# A Minibinder at the Surface of Bacterial Cytidine Deaminase

The starting design was a 94-residue minibinder that laid its fourth helix against a bacterial cytidine deaminase, with its second helix alongside.

Target sequence: MTKVTERELVQAAAQARRRAVAPYSRFKVGAALLTRQGQVITGANVESASYGLTCCAERVALFAALTAGEKDFLGLAIVARVPAGPMPCGACRQILAEYAPRATVWVADSRALRRVRHFRVEELLPHPFLAKHLSD

Starting binder sequence: SAEDLFLSMSDAEANAFADFAVAKGTKDQLVAFARLAKRAAKRVKDKERRNNIKLIYYEMAVEAEDKGADVDKYEGVDEEEEFLSLYEEFLRAR

Predicted starting complex, target first:
């Protein structure tokens, strides 16, 4: 009955950002993923000195949700100290297209959480590489 | 009280004050505002207004932390005095 709102999801992402592990760049990102059943699963970025091992906040949240058995996602909020809000990187756009293709992505600057931009995942990556391209 | 003053503001005034606080507030002022906003949110029954105050809390808390103050642990802040000082600065800057 009561649905998690855009503002509530952005709040969850802002809270998650506080837990970022970013000792090298000090750039903190939080993410909050909303399932169809109304669960909110959060993540924050984790940096490694080995650049390729660094994990974006949205991937942390998505991977946690997927390994917990969640399959259907309505939305993803991403919060960082970035004017007009942080955009997902190309790798994250691909993973979102595979596992959360119908989700809305909300991005917000941590300094102005009331000012949110939104995108559908298909707008962010219109022609993803899909699993059906691997079959046969 | 400072909390009653904050709750007397319209959403437009509260949002403008929050924008000023993010731009100009000291670490102590941001912590004070965050703590006050958290308490104020508990007193507001209207969900839309309460959520707006919670967003203000997070804006203040995150900016304070970026300046080196964990709003949950930071000590030595006179919250009433710091909030009112910031509000007075806001009124003078308008």
């Amino acid at each position: 009955m009561t649905k998690v709102t855009e503002r509530e999801l952005v709040q969850a992402a802002a809270q998650a950002r506080r837990r970022a592990v970013a000792p090298y760049s000090r750039f903190k990102v939080g993410a909050a993923l909303l399932t169809r059943q109304g669960q909110v699963i959060t993540g924050a970025n984790v940096e490694s000195a080995s650049y390729g091992l660094t994990c974006c906040a949205e991937r942390v949240a998505l991977f946690a949700a997927l390994t917990a058995g969640e399959k259907d996602f309505l939305g993803l909020a991403i919060v960082a100290r970035v004017p007009a809000g942080p955009m997902p990187c190309g790798a994250c756009r691909q993973i979102l297209a595979e596992y959360a293709p119908r989700a809305t992505v909300w991005v917000a600057d941590s300094r102005a959480l009331r000012r949110v931009r939104h995108f559908r995942v298909e707008e962010l990556l219109p022609h993803p590489f899909l699993a059906k391209h691997l079959s046969d | 009280s400072a909390e009653d003053l904050f709750l007397s503001m319209s959403d437009a005034e509260a949002n403008a004050f929050a924008d000023f606080a993010v731009a100009k507030g000291t670490k102590d002022q941001l912590v004070a505002f965050a703590r006050l906003a958290k308490r104020a949110a508990k007193r507001v029954k209207d969900k839309e207004r309460r959520n707006n105050i919670k967003l203000i809390y997070y804006e203040m808390a995150v900016e304070a932390e970026d300046k080196g103050a964990d709003v949950d642990k930071y000590e030595g802040v006179d919250e009433e005095e710091e909030f009112l000082s910031l509000y007075e600065e806001f009124l003078r800057a308008r």

The site was rich in arginine. It comprised a target helix running from Arg7 to Arg18, a loop from Ser110 to Arg115, and nearby loop residues such as Arg81. The binder's fourth helix met all of these regions, while its second helix reached the target's Arg111, Arg114 and Arg115.

All structures and changes in binding described here came from computer prediction, with no laboratory measurement. Each candidate carried one replacement in the binder and was compared with the incumbent, the best design up to that point.

## The acidic end of the fourth helix

The first candidate, p.Glu63Lys, was predicted to bind more weakly than the starting design. The binder's Glu63 had formed a salt bridge with the target's Arg81, and with lysine there, no reliable binding arrangement emerged. Reversing the charge probably turned attraction into repulsion.

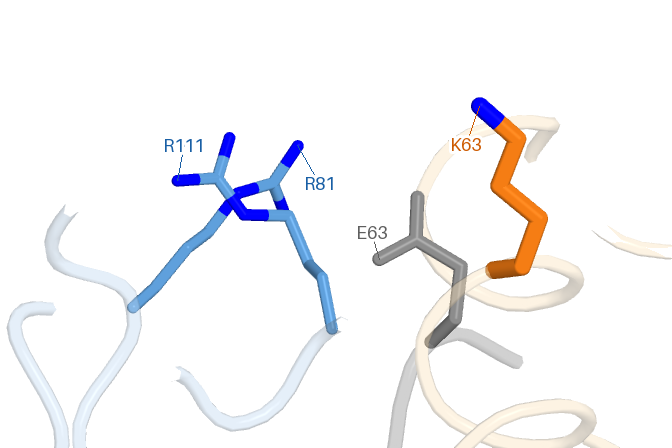
Close-up of p.Glu63Lys with target Arg81 and Arg111, showing the old side chain in gray, the new one in orange and target residues in blue. The close-ups each come from a single predicted structure, whose polar contacts are dashed; the discussion ignores those that don't recur across predictions.

With p.Glu65Ser, the design came out behind in the prediction. Glu65 had rested against the target's Arg18 and paired with its charge, whereas the serine variant could not be placed with confidence. Serine is short and neutral, so it presumably supplied neither the reach nor the attraction.

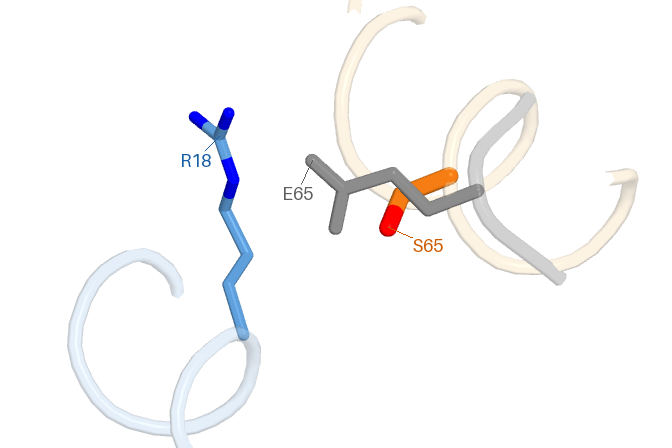
The p.Glu65Ser replacement beside target Arg18.

## Near the target's N-terminus

Next came p.Lys47Arg, which was predicted to bind more tightly. Arginine kept the lysine's salt bridge to the target's Glu8, while also touching Thr2 and hydrogen bonding to the backbone of Lys3. Nearby, the binder's Asn51 and Asn52 gained hydrogen bonds to target Glu8 and Arg7, respectively. Arginine's broad guanidinium group can serve several partners at once, which may explain the gain. This candidate became the incumbent.

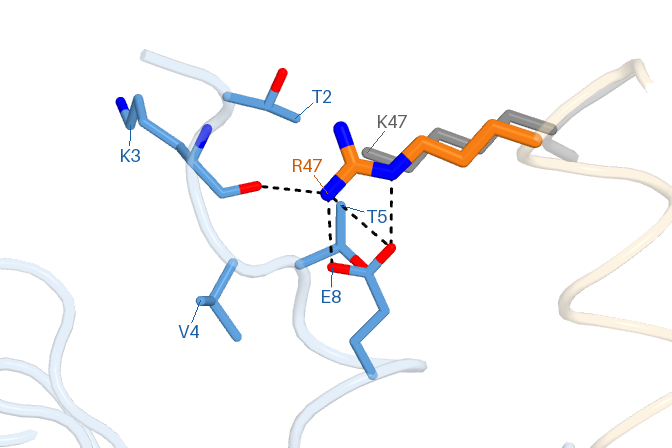
The p.Lys47Arg replacement with target Thr2, Lys3, Val4, Thr5 and Glu8.

The replacement p.Asn51Phe left its candidate behind in the prediction. Asn51 had hydrogen bonded to the target's Glu8 and Gln11; the ring could only lie against them and Arg7. Although binder Glu48 gained a salt bridge to Arg7, Asn52 lost its bond there, and Arg47 let go of target Thr2 and Lys3. Nonpolar bulk seemed a poor exchange for this polar network.

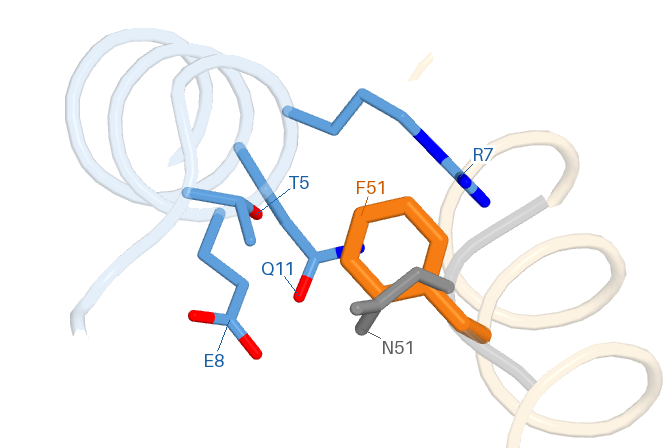
The p.Asn51Phe replacement among target Thr5, Arg7, Glu8 and Gln11.

## Around the target's Arg81 and Arg114

Weaker binding was predicted for p.Glu63Asp. Aspartate preserved the salt bridge with the target's Arg81, but the binder's Lys67 now sat close to that same arginine. The shorter acid may have brought the positive groups together, suggesting that length mattered here as well as charge.

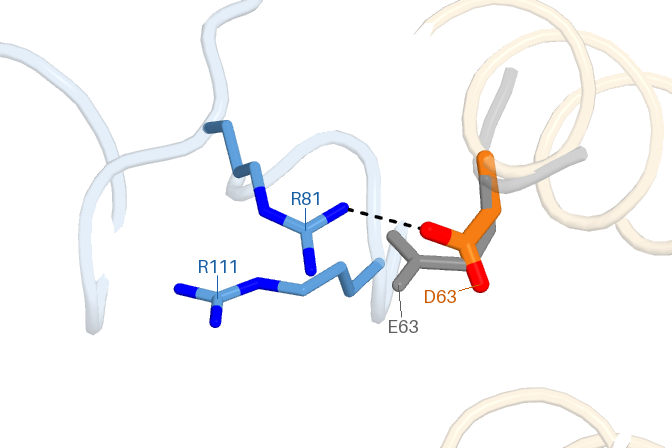
The p.Glu63Asp replacement near target Arg81 and Arg111.

On the second helix, p.Asn15Asp came out ahead in the prediction. Asparagine's hydrogen bond to the target's Arg114 became a salt bridge, plausibly because aspartate added a complementary charge with almost no change of shape. The binder's Ile56 also met Arg114, Glu59 bonded to its backbone, and Arg47 shifted from target Thr2 to Met1. The new incumbent carried Asp15 and Arg47.

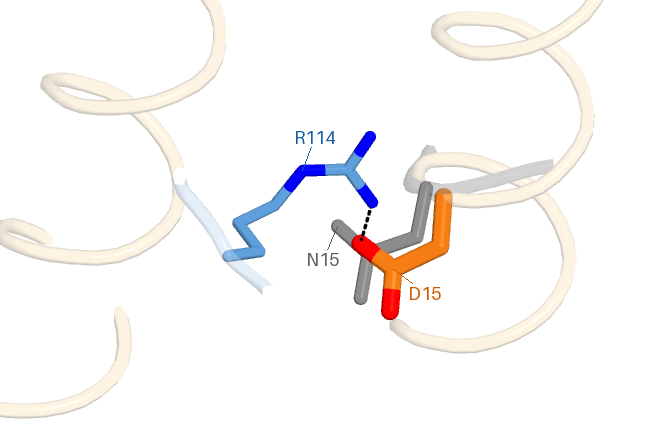
The p.Asn15Asp replacement beside target Arg114.

## Along the fourth helix and its neighbor

The candidate with p.Arg47Asn was predicted to bind much more weakly. Arginine had reached the target's Met1, Lys3 backbone and Glu8, but asparagine made no lasting contact. The binder's Asn51 also lost Glu8, though it now touched Arg7. This position appeared to need a long, positive side chain.

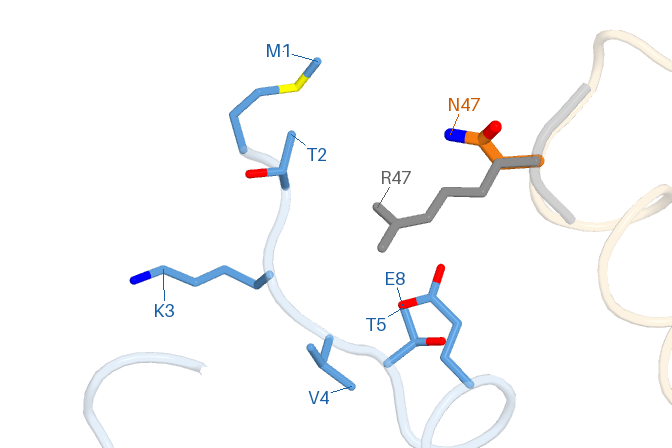
The p.Arg47Asn replacement with target Met1 through Thr5 and Glu8.

For p.Leu55Trp, predicted binding fell sharply. Leu55 had nestled among the target's Arg7, Gln11, Leu113 and Arg114, where the helix and loop met. No dependable complex was obtained with tryptophan, whose double ring was probably too large for the space.

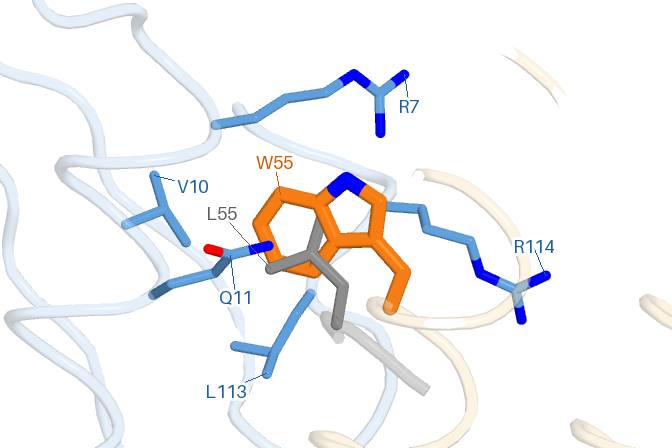
The p.Leu55Trp replacement among target Arg7, Val10, Gln11, Leu113 and Arg114.

A charge reversal, p.Glu59Lys, came out far behind in the prediction. Glu59 had lain along the target's Arg111, Ala112 and Leu113, hydrogen bonded to the backbone of Leu113 and Arg114, and formed a salt bridge with Arg114. The lysine variant had no clear placement. Its amine cannot accept backbone hydrogen bonds and would likely repel the arginines.

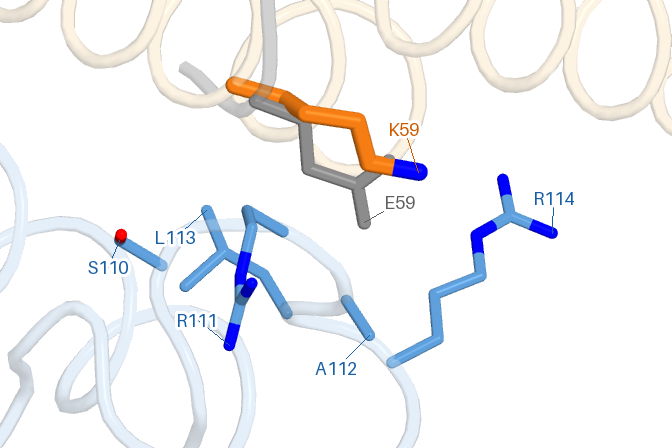
The p.Glu59Lys replacement against the target loop from Ser110 to Arg114.

Back on the second helix, p.Ala18Glu was predicted to weaken binding greatly. The binder's Ala18 had only grazed the target's Arg114, and with glutamate the docking became uncertain. An acid beside arginine might look attractive, but it may have crowded a spot already served by the binder's Asp15, Asp19 and Glu59.

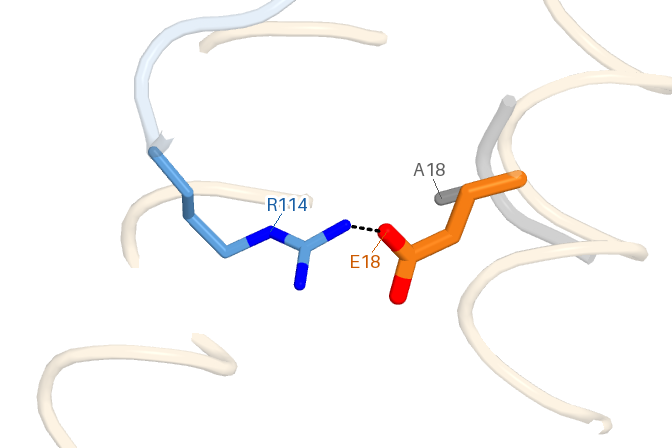
The p.Ala18Glu replacement near target Arg114.

The replacement p.Glu59Ile also put its candidate far behind in the prediction. Isoleucine could offer neither the glutamate's backbone hydrogen bonds nor its salt bridge to target Arg114, and no trustworthy complex resulted. Since a neutral residue fared badly too, losing the carboxylate was probably costly even without added repulsion.

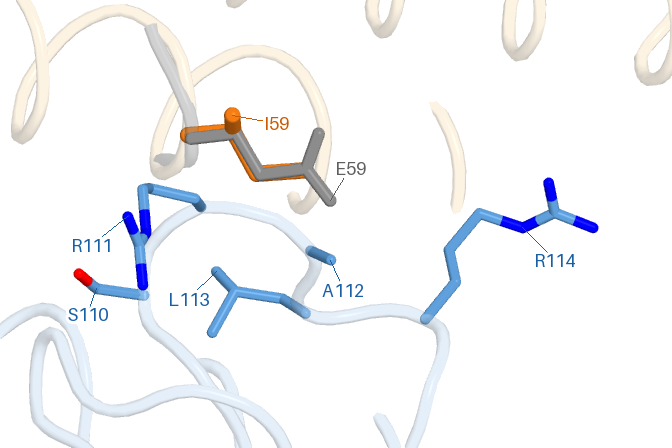
The p.Glu59Ile replacement alongside target Ser110 through Arg114.

Tighter binding was predicted for p.Val62Asn. Valine had leaned on the target's Arg17 and Ser110. Asparagine kept the Ser110 contact and hydrogen bonded to Arg17 and the backbone of Ala14, suggesting that the site had polar partners valine could not use. Binder Asp66 gained a salt bridge to target Lys28, while Arg47 lost target Met1 and Glu59 lost its bond to the Arg114 backbone. Asn62 joined Asp15 and Arg47 in the incumbent.

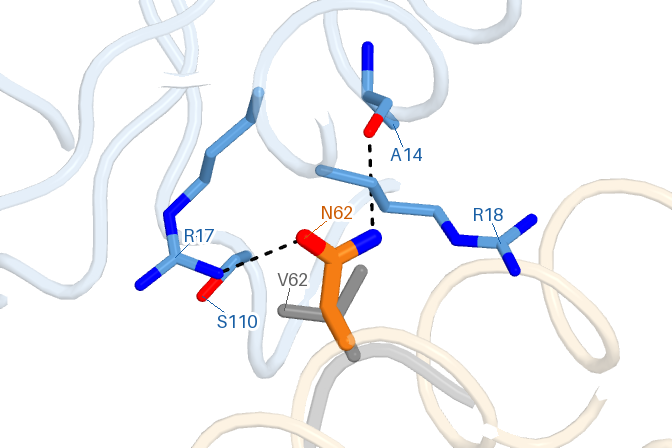
The p.Val62Asn replacement with target Ala14, Arg17, Arg18 and Ser110.

With p.Ala18Gln, the candidate was predicted to bind more weakly. Glutamine made fuller contact with the target's Arg114 than alanine had, and binder Asn51 gained a backbone hydrogen bond with target Gln11. These additions did not explain the decline. Taken with the glutamate result, it hinted that a longer side chain was unwelcome here, charged or not.

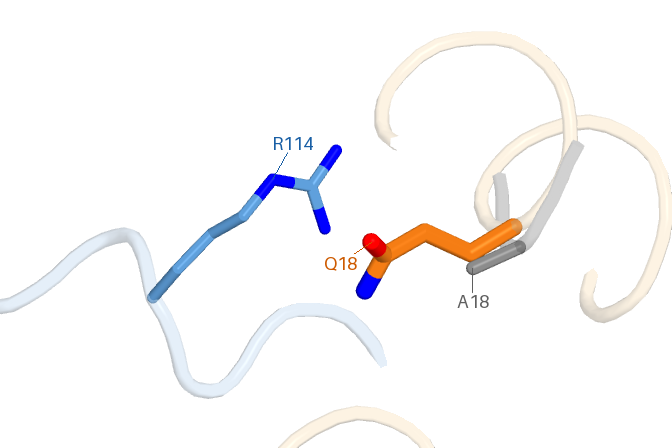
The p.Ala18Gln replacement beside target Arg114.

## The face of the target helix

The prediction for p.Tyr58Phe was essentially unchanged, and the incumbent stayed. Phenylalanine covered the target's Gln11, Ala14 and Gln15 just as tyrosine had, so the hydroxyl group apparently contributed little.

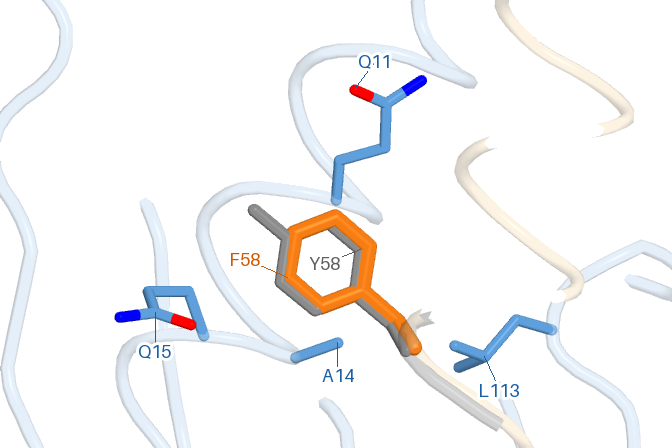
The p.Tyr58Phe replacement with target Gln11, Ala14, Gln15 and Leu113.

At the same position, p.Tyr58Leu came out ahead in the prediction. Leucine touched the same target residues, Gln11, Ala14 and Gln15, so the contacts alone gave no reason for the gain. A smaller nonpolar side chain may have fitted between the helices more comfortably than either ring. Leu58 was carried forward in the incumbent.

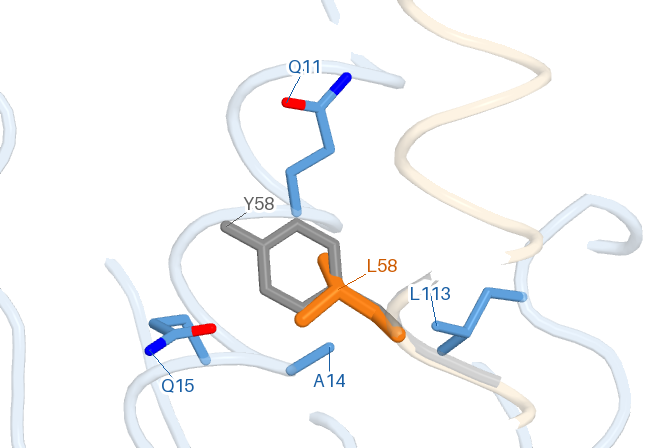
The p.Tyr58Leu replacement with target Gln11, Ala14, Gln15 and Leu113.

One turn along, p.Ala61Lys was predicted to bind far more weakly. Alanine had just brushed the target's Arg18, whereas lysine pressed a like charge against it. Binder Tyr57 lost its hydrogen bond to Arg18, and Asn62 its bond to the target's Ala14 backbone. Repulsion and crowding probably outweighed the contacts that binder Ile56 and Glu59 regained with target Arg114.

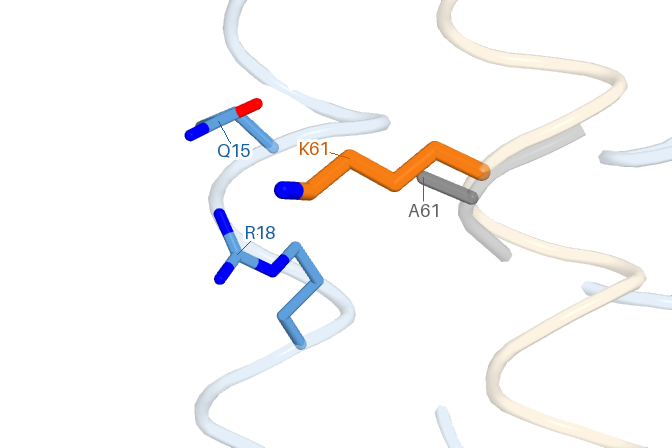
The p.Ala61Lys replacement near target Gln15 and Arg18.

## Facing the target's loop arginines

The p.Asp15Arg candidate fell well behind in the prediction. Its arginine still touched the target's Arg114, but like charges now met where there had been a salt bridge. Binder Asp19 lost target Arg115, Arg47 lost the Lys3 backbone, and Asn51 lost its hydrogen bond to Glu8. New links from binder Asn51 and Asp70 to target Gln11 and Arg18, respectively, evidently did not compensate. The order at this position, acid over amide over base, pointed to charge as the cause.

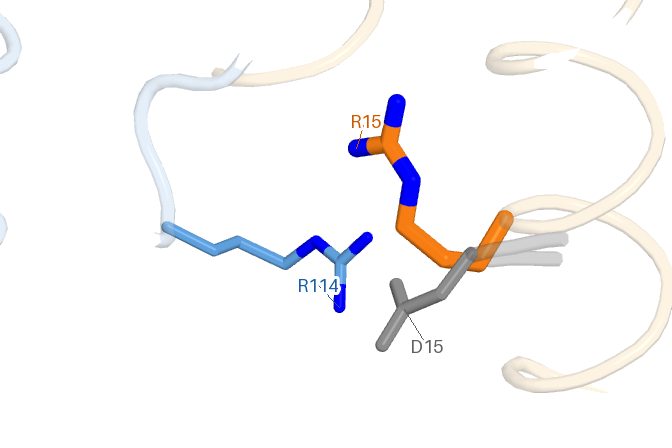
The p.Asp15Arg replacement beside target Arg114.

Much weaker binding was predicted for p.Glu63Tyr. Tyrosine removed the charge that had paired with the target's Arg81, and the binder's position could no longer be resolved with confidence. With lysine and aspartate also trailing, this site seemed to call for both the charge and the reach of glutamate.

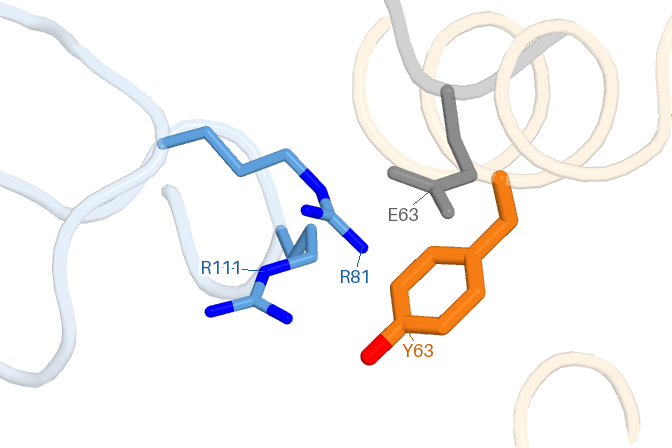
The p.Glu63Tyr replacement near target Arg81 and Arg111.

The replacement p.Asp19Glu drew roughly level in the prediction and was not kept. Aspartate had bridged the target's Arg114 and Arg115; glutamate held only Arg115, and binder Glu59 lost touch with target Ala112. Either acid appeared adequate, perhaps because Asp15 and Glu59 still engaged Arg114.

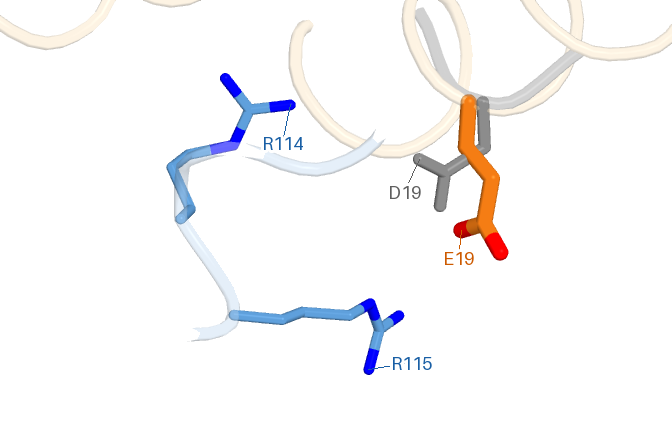
The p.Asp19Glu replacement with target Arg114 and Arg115.

## The complex as a whole

The best design overall was p.Asn15Asp/p.Lys47Arg/p.Tyr58Leu/p.Val62Asn. It was predicted to bind much more tightly than the starting design, and its interface was modelled with confidence.

Final binder sequence: SAEDLFLSMSDAEADAFADFAVAKGTKDQLVAFARLAKRAAKRVKDRERRNNIKLIYLEMANEAEDKGADVDKYEGVDEEEEFLSLYEEFLRAR

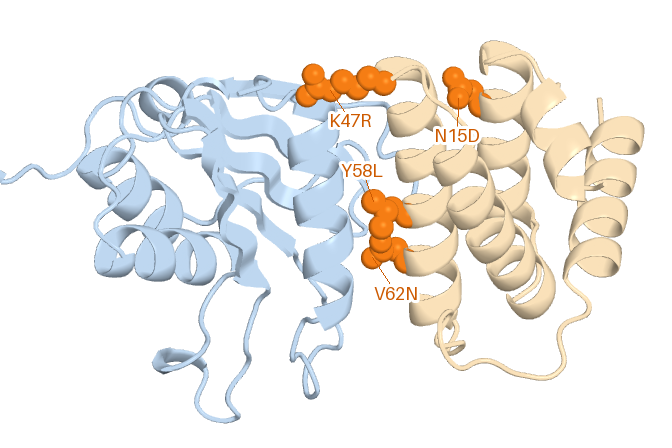
The whole final complex, with the target in pale blue, the binder in pale orange and the side chains that differ from the start as orange spheres.

The predictions favored a binder that met this target's arginines with well-placed acids. Asp15 and Glu59 engaged target Arg114, with Glu59 also bonding to the loop backbone, and either acid at binder position 19 served Arg115. Glu63 paired with target Arg81, and Glu65 with Arg18. Asp66, which was never varied, reached target Arg17, Lys28 and Arg81. Opposite the target's Glu8, the preference reversed to a long, positive Arg47.

Between these charged anchors, the predictions favored moderately sized nonpolar side chains, Leu55 and Leu58, flanked by the hydrogen-bonding amides Asn51 and Asn62. Alanine was preferred at binder positions 18 and 61. They disfavored positive charges facing the target's arginines, large rings at binder positions 51, 55 and 63, and the removal or shortening of side chains that reached a charged partner from positions 47, 59, 63 and 65.